# Fitting a nanobody to a strand edge and an alanine-rich helix on eL14

This site on the ribosomal protein eL14 from Methanococcus maripaludis offers a binder few large hydrophobic side chains to grip. An exposed strand edge presents backbone hydrogen-bonding groups, and beside it runs a helix whose face is largely alanine, bordered by acidic residues. A binder has to cover those small methyl groups and accommodate the charges while staying close enough to pair with the strand.

Target sequence: MAAIEVGRVCIKTLGREAGNTCVIVEVLDKNFVVIDGSVKRRRCNLKHVEPTDKKVDLEKAASTEEVKLALDAAGLL

Starting nanobody: EVQLVESGGGLVQAGGSLRLFCAASGFTLERAITAWLRQAPGKRREWVAMIGSGGEIDYADSVKDRFTISRDNAKNTVSLQMNSLKPEDTAIYFCAAVSMSSGREARIKIHWGQGTQVTVSS

Modelled complex:
């Protein structure tokens, strides 16, 4: 099971954006993170993402552009 | 230590051409995915062009048919030929290279250059 941390590549599992690839850009608490990528940057419940075995080497305040570049270059966008 | 250094920026009249270069040290661009992005004043950084590890090339619609990305493996450089330049192409242009490690946990790392200014006058 991959760790929940900044840079973790995940798949959104619930809602309109289900199936879309995202990256955790901030860990808020034990239940919530901020995600970005093929989803709008937003607060998200951890129950609604599935972590993958991929991690982007990001700093905490990474921009949407950085996240999208990493996903695009990795073939995940 | 990985370093990317952009060069070739400057001031050019509309309709003119420039060629940008991105030189890498500590890293081999031949097997990397490399991109050019640009940031105009007051705007967010946008993707411009990409060359993949297998040589796959893609462009943003706004620069398609005017810009050409290429890689010179012998010199370990990636270049961006910019023709038919317009004032809206004015921006700081950044080279970025993305590496991915293998193993139990794939690590995706973005290496950034410091940028080179392109200014297109009308």
């Amino acid at each position: 099971m991959a760790a929940i941390e900044v840079g973790r590549v995940c798949i959104k599992t619930l809602g309109r954006e289900a199936g879309n690839t995202c990256v955790i850009v901030e860990v808020l608490d034990k239940n919530f993170v901020v995600i970005d990528g093929s989803v709008k940057r937003r607060r998200c419940n951890l129950k609604h993402v599935e972590p993958t075995d991929k991690k982007v080497d990001l700093e905490k305040a990474a921009s949407t552009e950085e996240v999208k570049l990493a996903l695009d270059a990795a073939g995940l966008l | 230590e990985v370093q990317l250094v952009e060069s070739g920026g400057g001031l050019v009249q509309a309709g003119g051409s420039l060629r940008l270069f991105c030189a890498a040290s500590g890293f081999t661009l031949e097997r990397a995915i490399t991109a050019w992005l640009r940031q105009a004043p007051g705007k967010r950084r946008e993707w411009v062009a990409m060359i993949g590890s297998g040589g796959e090339i893609d462009y943003a619609d706004s620069v398609k048919d005017r810009f050409t990305i290429s890689r010179d493996n012998a010199k370990n450089t990636v270049s961006l030929q910019m023709n038919s330049l317009k004032p809206e192409d004015t921006a700081i242009y950044f080279c970025a290279a993305v590496s991915m490690s293998s193993g139990r946990e794939a690590r995706i790392k973005i290496h950034w250059g410091q940028g080179t200014q392109v200014t297109v006058s009308s």

All structures here are predicted, and designs are ranked by a computational score, not by experiment. Positions count from 1 along these sequences, not by Kabat or IMGT. Each variant is made from the best design so far and compared with it.

In the starting design, CDR3 lies along the strand edge. The backbone of binder A106 hydrogen-bonds to target D53 and K55, and that of binder I108 to target K55 and D57. Binder I33, V98, M100, I108, I110 and W112 cover the target helix from E66 to A74. At the margins, binder E105 forms a salt bridge with target R8, as does binder R44 with target E65.

## The helix face, the strand edge and CDR2

Binder I33 in CDR1 packs on target A73, while binder A96, at the base of CDR3, barely reaches target L69. The first variant put tryptophan at both positions, I33W and A96W.

No confident pose was predicted, and the design ranked far worse. Two indole rings may be more than fits between the nanobody and the helix, although neither edit can be blamed individually.

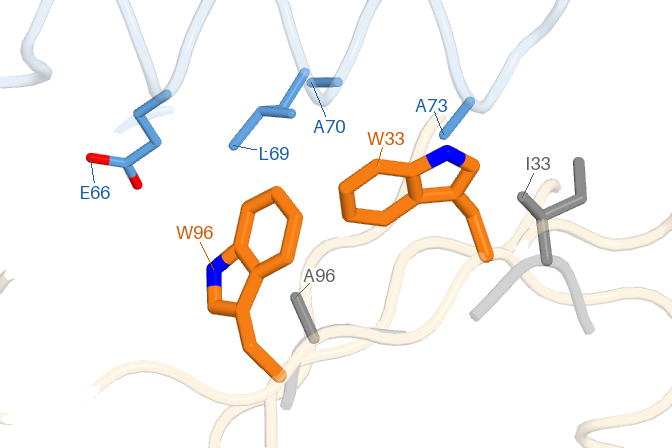
Binder I33W and A96W with target E66, L69, A70 and A73; in all close-ups, old side chains are gray, new ones orange and target residues blue. In every panel, a dashed line is a polar contact in that particular model; the text counts only contacts that most of the models share.

The next pair was S53T, at a CDR2 position with no steady target contact, and A106M, in the stretch of CDR3 that pairs with the strand.

Like the alanine, M106 hydrogen-bonded through its backbone to target D53 and K55 and packed on K54. Binder T53 made no steady contact. The design ranked better and became the new best. Methionine could cover more of the lysine's hydrocarbon stem, but the unchanged contacts do not explain the result, and either edit could be responsible.

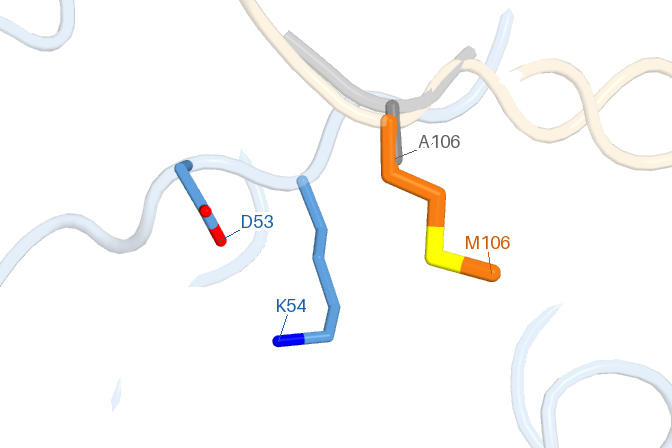
Binder A106M with target D53 and K54.

G54R then replaced a CDR2 glycine that had no steady target contact with a long, positively charged side chain.

The arginine found no steady partner either. The design ranked about the same and was not kept, suggesting that a charge this far from the target has little to offer.

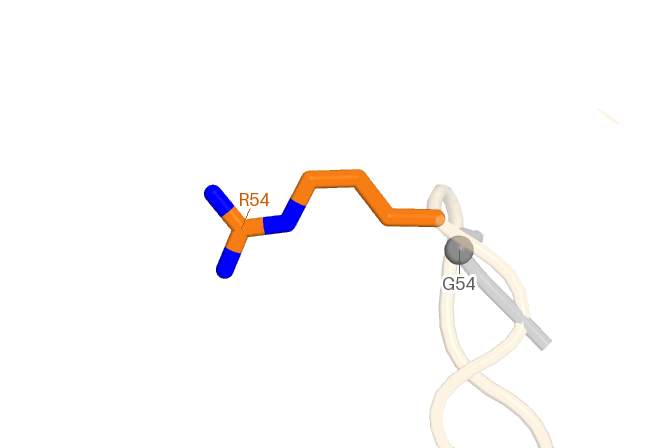
Binder G54R, with no target residue close enough to be drawn.

M100W and I108M changed two CDR3 residues that meet at target A74. Binder I108 also packs on target V56 and A70, so its side chain spans the seam between strand and helix.

This design had no confident pose and ranked far worse. Tryptophan might crowd the end of the helix, and flexible methionine might fill the seam less snugly than branched isoleucine. The pair cannot distinguish these possibilities.

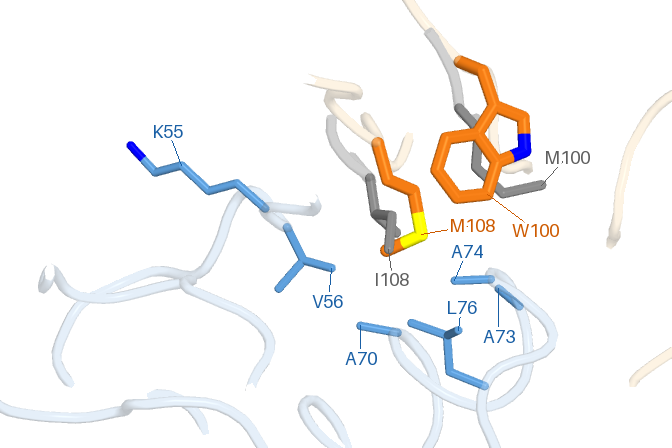
Binder I108M and M100W with target K55, V56, A70, A73, A74 and L76.

M50N and R107K came next. In the running best, binder M50 in CDR2 packed on target L69. Binder R107 formed a salt bridge with target D57 and lay against target K55, despite their like charges.

Binder N50 hydrogen-bonded to target D72, while K107 lost the salt bridge and barely touched target K55. Binder I33 picked up packing on target L69 and D72, and binder E105 on target K55. The ranking was about the same, perhaps because gains and losses offset each other, and the best design stood.

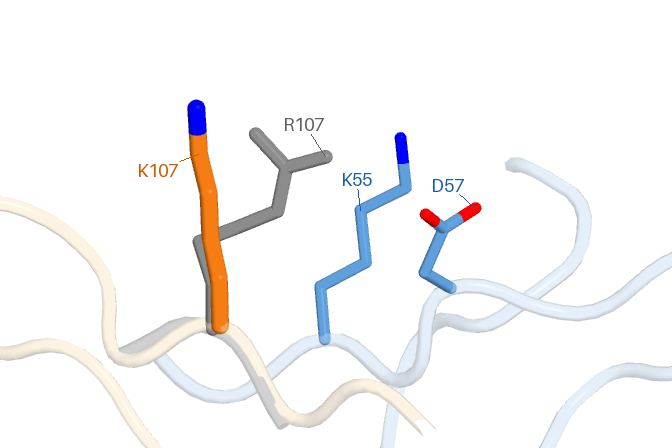
Binder R107K with target K55 and D57.

## The end of the helix, around target D72 and A73

I33S made the binder residue over target A73 small and polar. It came with M100I, which put a shorter, branched side chain over target A74.

Each new residue packed on the same alanine as its predecessor, and the design ranked better, taking the lead. Isoleucine has fewer conformations than methionine and may settle more readily on a small methyl patch. However, the contacts show no cause, and the credit belongs to the pair.

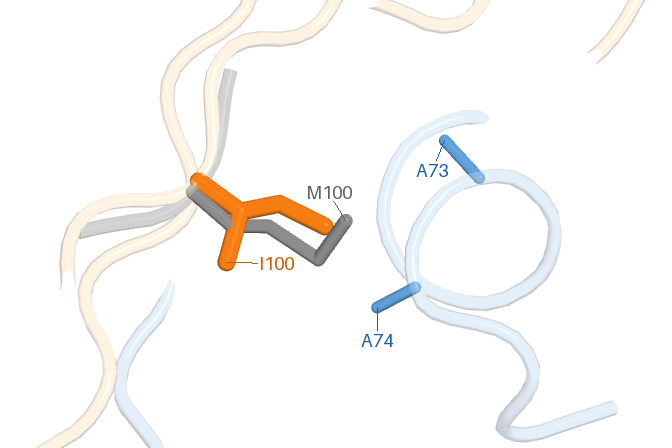
Binder M100I with target A73 and A74.

S33Y alone then exchanged that CDR1 serine for an aromatic ring tipped with a hydroxyl.

Where serine had reached only target A73, tyrosine packed on L69, D72 and A73 and hydrogen-bonded to D72. The design ranked better and became the best, this time through an isolated edit. The likely reason is that tyrosine suits both parts of the patch: its flat ring covers leucine and alanine on adjacent helical turns, and its hydroxyl can donate a hydrogen bond to the aspartate.

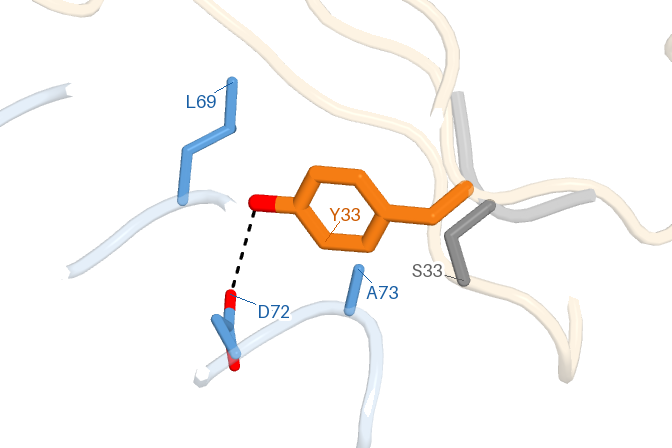
Binder S33Y with target L69, D72 and A73.

Y33E placed a carboxylate on the same patch. It was paired with D58K, a charge reversal at a CDR2 position without steady target contact.

Glutamate packed on the same residues, but the hydrogen bond gave way to a negative charge close to target D72, which binder K58 barely touched. Binder A35 and V98 gained packing on target L69, and binder W47 gained a backbone hydrogen bond to target E65. The design nevertheless ranked worse. Repulsion and loss of the ring are plausible causes, though D58K may contribute.

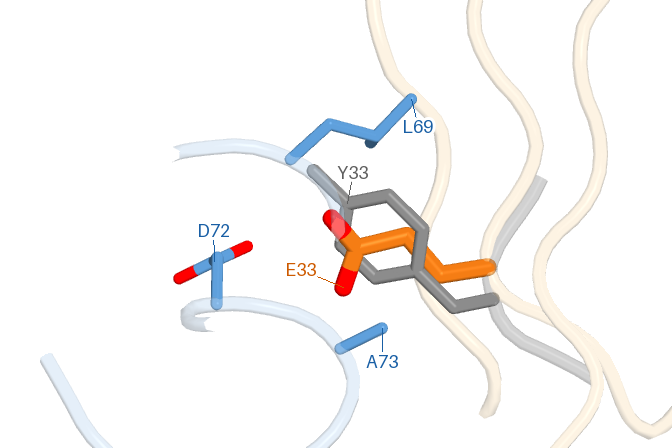
Binder Y33E with target L69, D72 and A73.

A96W and V98F introduced aromatic rings near the base of CDR3, where binder A96 grazed target L69 and binder V98 packed on target A73.

The variant ranked far worse, with no confident pose. Both designs containing W96 behaved this way, which suggests limited room there, although each also enlarged a second residue.

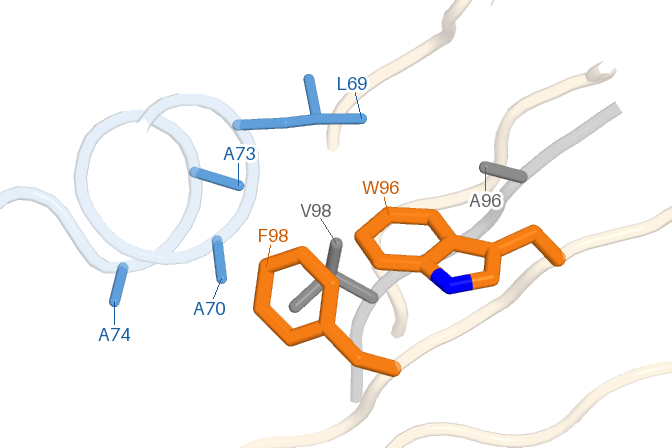
Binder V98F and A96W with target L69, A70, A73 and A74.

Y33K set a positive charge opposite target D72, while I108M again put methionine into the seam between strand and helix.

Binder K33 formed a salt bridge with target D72 and packed on A73, but left L69, which binder V98 now contacted. M108 retained the backbone bonds and packing partners of isoleucine. The design ranked worse. An exposed salt bridge may be a poor trade for the ring's coverage, though methionine could carry its own cost. Because M108 allowed a pose here, the earlier loss of one probably involved W100.

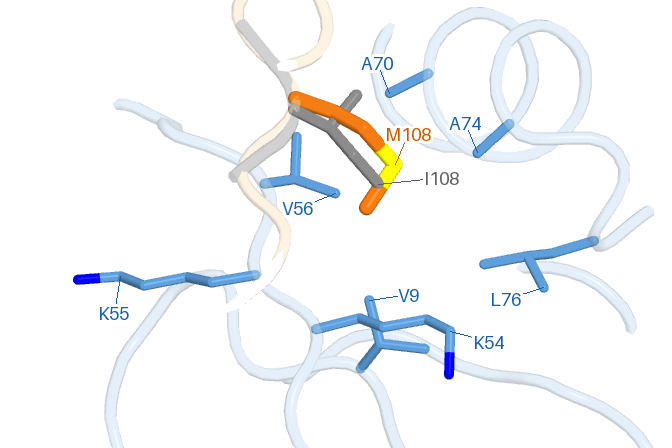
Binder I108M with target V9, K54, K55, V56, A70, A74 and L76.

T53P altered a CDR2 residue that, in the running best, just brushed target A73.

Proline made no steady contact, and the design ranked worse. So slight a contact change explains little. Proline restricts the backbone and lacks an amide hydrogen, so it may disturb the loop's shape.

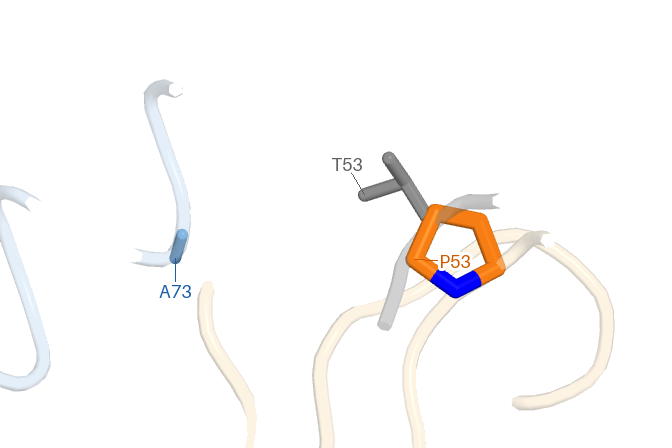
Binder T53P with target A73.

Y33S restored serine over the helix, together with T34A at the neighboring CDR1 position.

Serine again packed only on target A73, and binder position 34 had no steady contact before or after. Binder M50 gained packing on target L69, D72 and A73, while binder I110 lost L69. The design ranked worse, in agreement with the direct comparison of serine and tyrosine, although the effect of T34A is unknown.

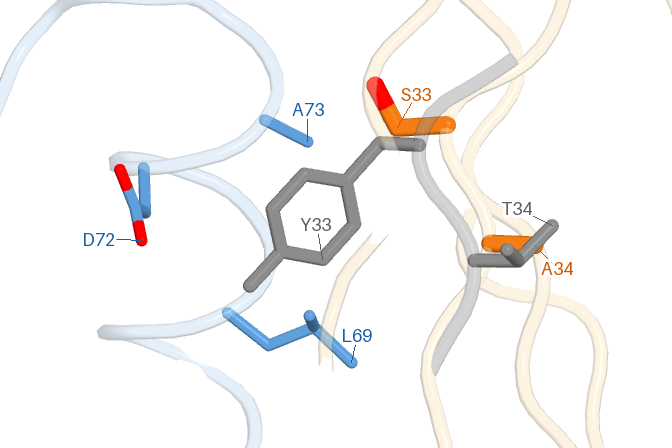
Binder Y33S and T34A with target L69, D72 and A73.

Y33M, on its own, substituted a flexible nonpolar chain for the tyrosine.

Methionine kept all of tyrosine's packing partners but made no hydrogen bond. Even with added packing of binder M50 on target D72 and binder V98 on target L69, the design ranked worse. Touching the same residues is apparently not enough, and the hydroxyl, the rigid ring or both seem to matter.

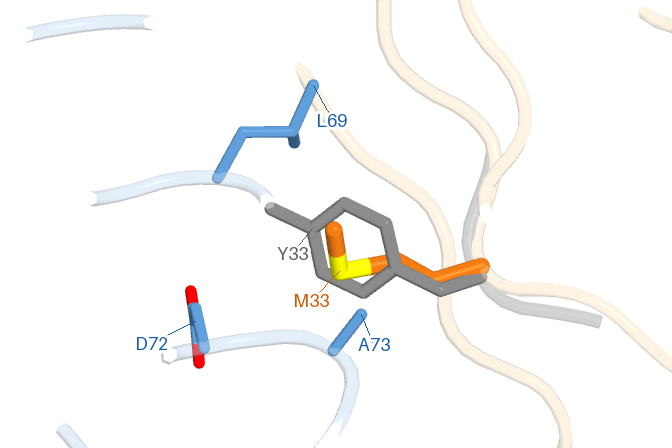
Binder Y33M with target L69, D72 and A73.

Y33W supplied a larger ring that can also donate a hydrogen bond. Alongside it, R107S shortened the binder side chain lying over target K55 and D57.

Tryptophan packed on target A73 and hydrogen-bonded to its backbone, giving up L69 and D72. Binder S107 had no salt bridge and barely touched target K55. In the framework, binder R44 gained hydrogen bonds to the backbone of target A61 and A62, and binder R45 a backbone hydrogen bond to target S63. Meanwhile, binder I108 lost target A70 and binder I110 lost target L69. The design ranked far worse. Such scattered changes suggest that the nanobody shifted at the expense of its central packing, through either edit or both.

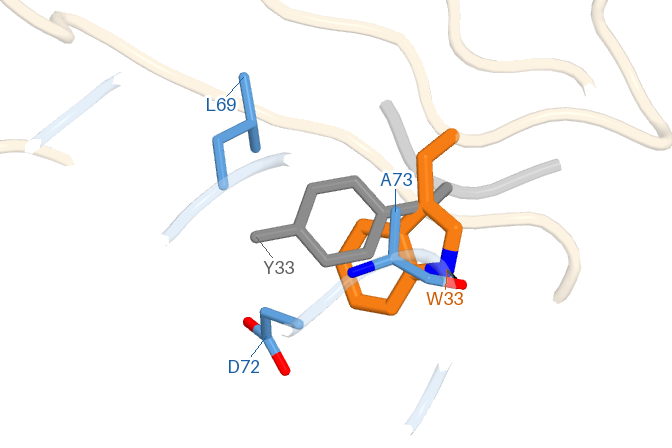
Binder Y33W with target L69, D72 and A73.

## The seam around target A70

I108Y and I110F made aromatic residues of the two CDR3 isoleucines that meet at target A70. Binder I110 also packs on target E66 and L69.

There was no confident pose, and the design ranked far worse. Backbone pairing holds this part of CDR3 close to the target, so larger side chains may be unable to fit without prying the strands apart.

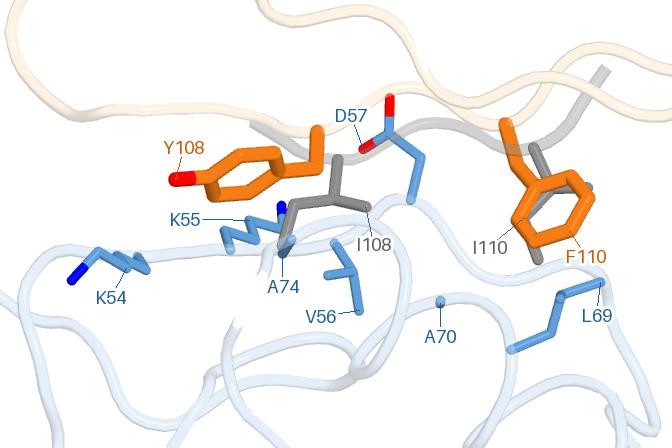
Binder I108Y and I110F with target K54, K55, V56, D57, L69, A70 and A74.

I110V shortened one of those isoleucines by a carbon while preserving its branch.

Valine packed only on target A70. Binder W112 gained a hydrogen bond to target E66, and the salt bridge with target D57 passed from binder R107 to K109. The design ranked about the same, possibly because these neighbors compensated, and isoleucine stayed.

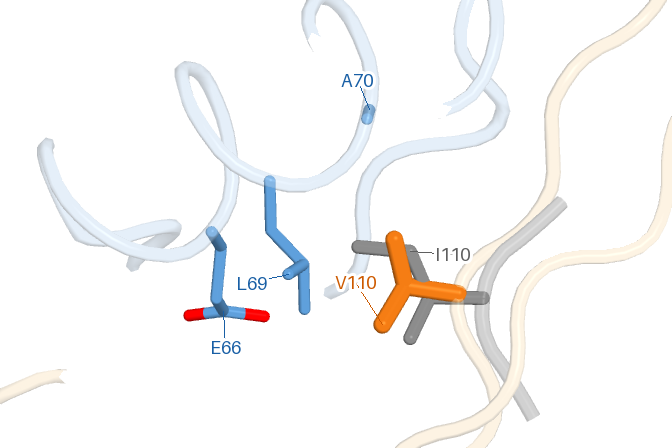
Binder I110V with target E66, L69 and A70.

## What the site wants from a binder

The best design overall came from the S33Y trial. It differs from the start by I33Y, S53T, M100I and A106M, ranks far better, and has a confidently predicted interface.

Final nanobody: EVQLVESGGGLVQAGGSLRLFCAASGFTLERAYTAWLRQAPGKRREWVAMIGTGGEIDYADSVKDRFTISRDNAKNTVSLQMNSLKPEDTAIYFCAAVSISSGREMRIKIHWGQGTQVTVSS

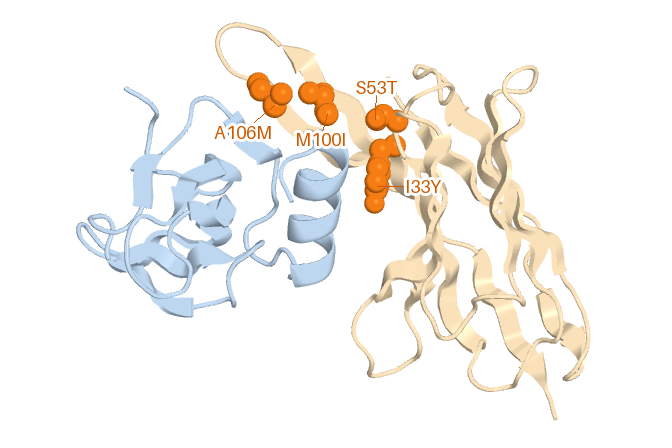
The whole final complex, with the target pale blue, the binder pale orange and side chains that differ from the start as orange spheres.

The predictions favor a CDR3 whose backbone at positions 106 and 108 pairs with target D53, K55 and D57, with M106 resting on target K54. Over the helix they favor moderate, branched side chains: binder V98, I100, I108 and either isoleucine or valine at 110, flanked by framework W112. The best-supported single preference is tyrosine at binder position 33, covering target L69 and A73 while hydrogen-bonding to D72. At the rim, binder E105 pairs with target R8 and binder R107 with target D57, though variants lacking the R107 bridge could rank similarly.

The predictions disfavor proline at binder position 53 and, on the evidence of paired edits, a charge or tryptophan at 33. Above all, they argue against added bulk where CDR3 meets the helix. Aromatic residues at binder positions 96, 98, 100, 108 and 110 were tried only in double edits, but every design carrying one lacked a confident pose.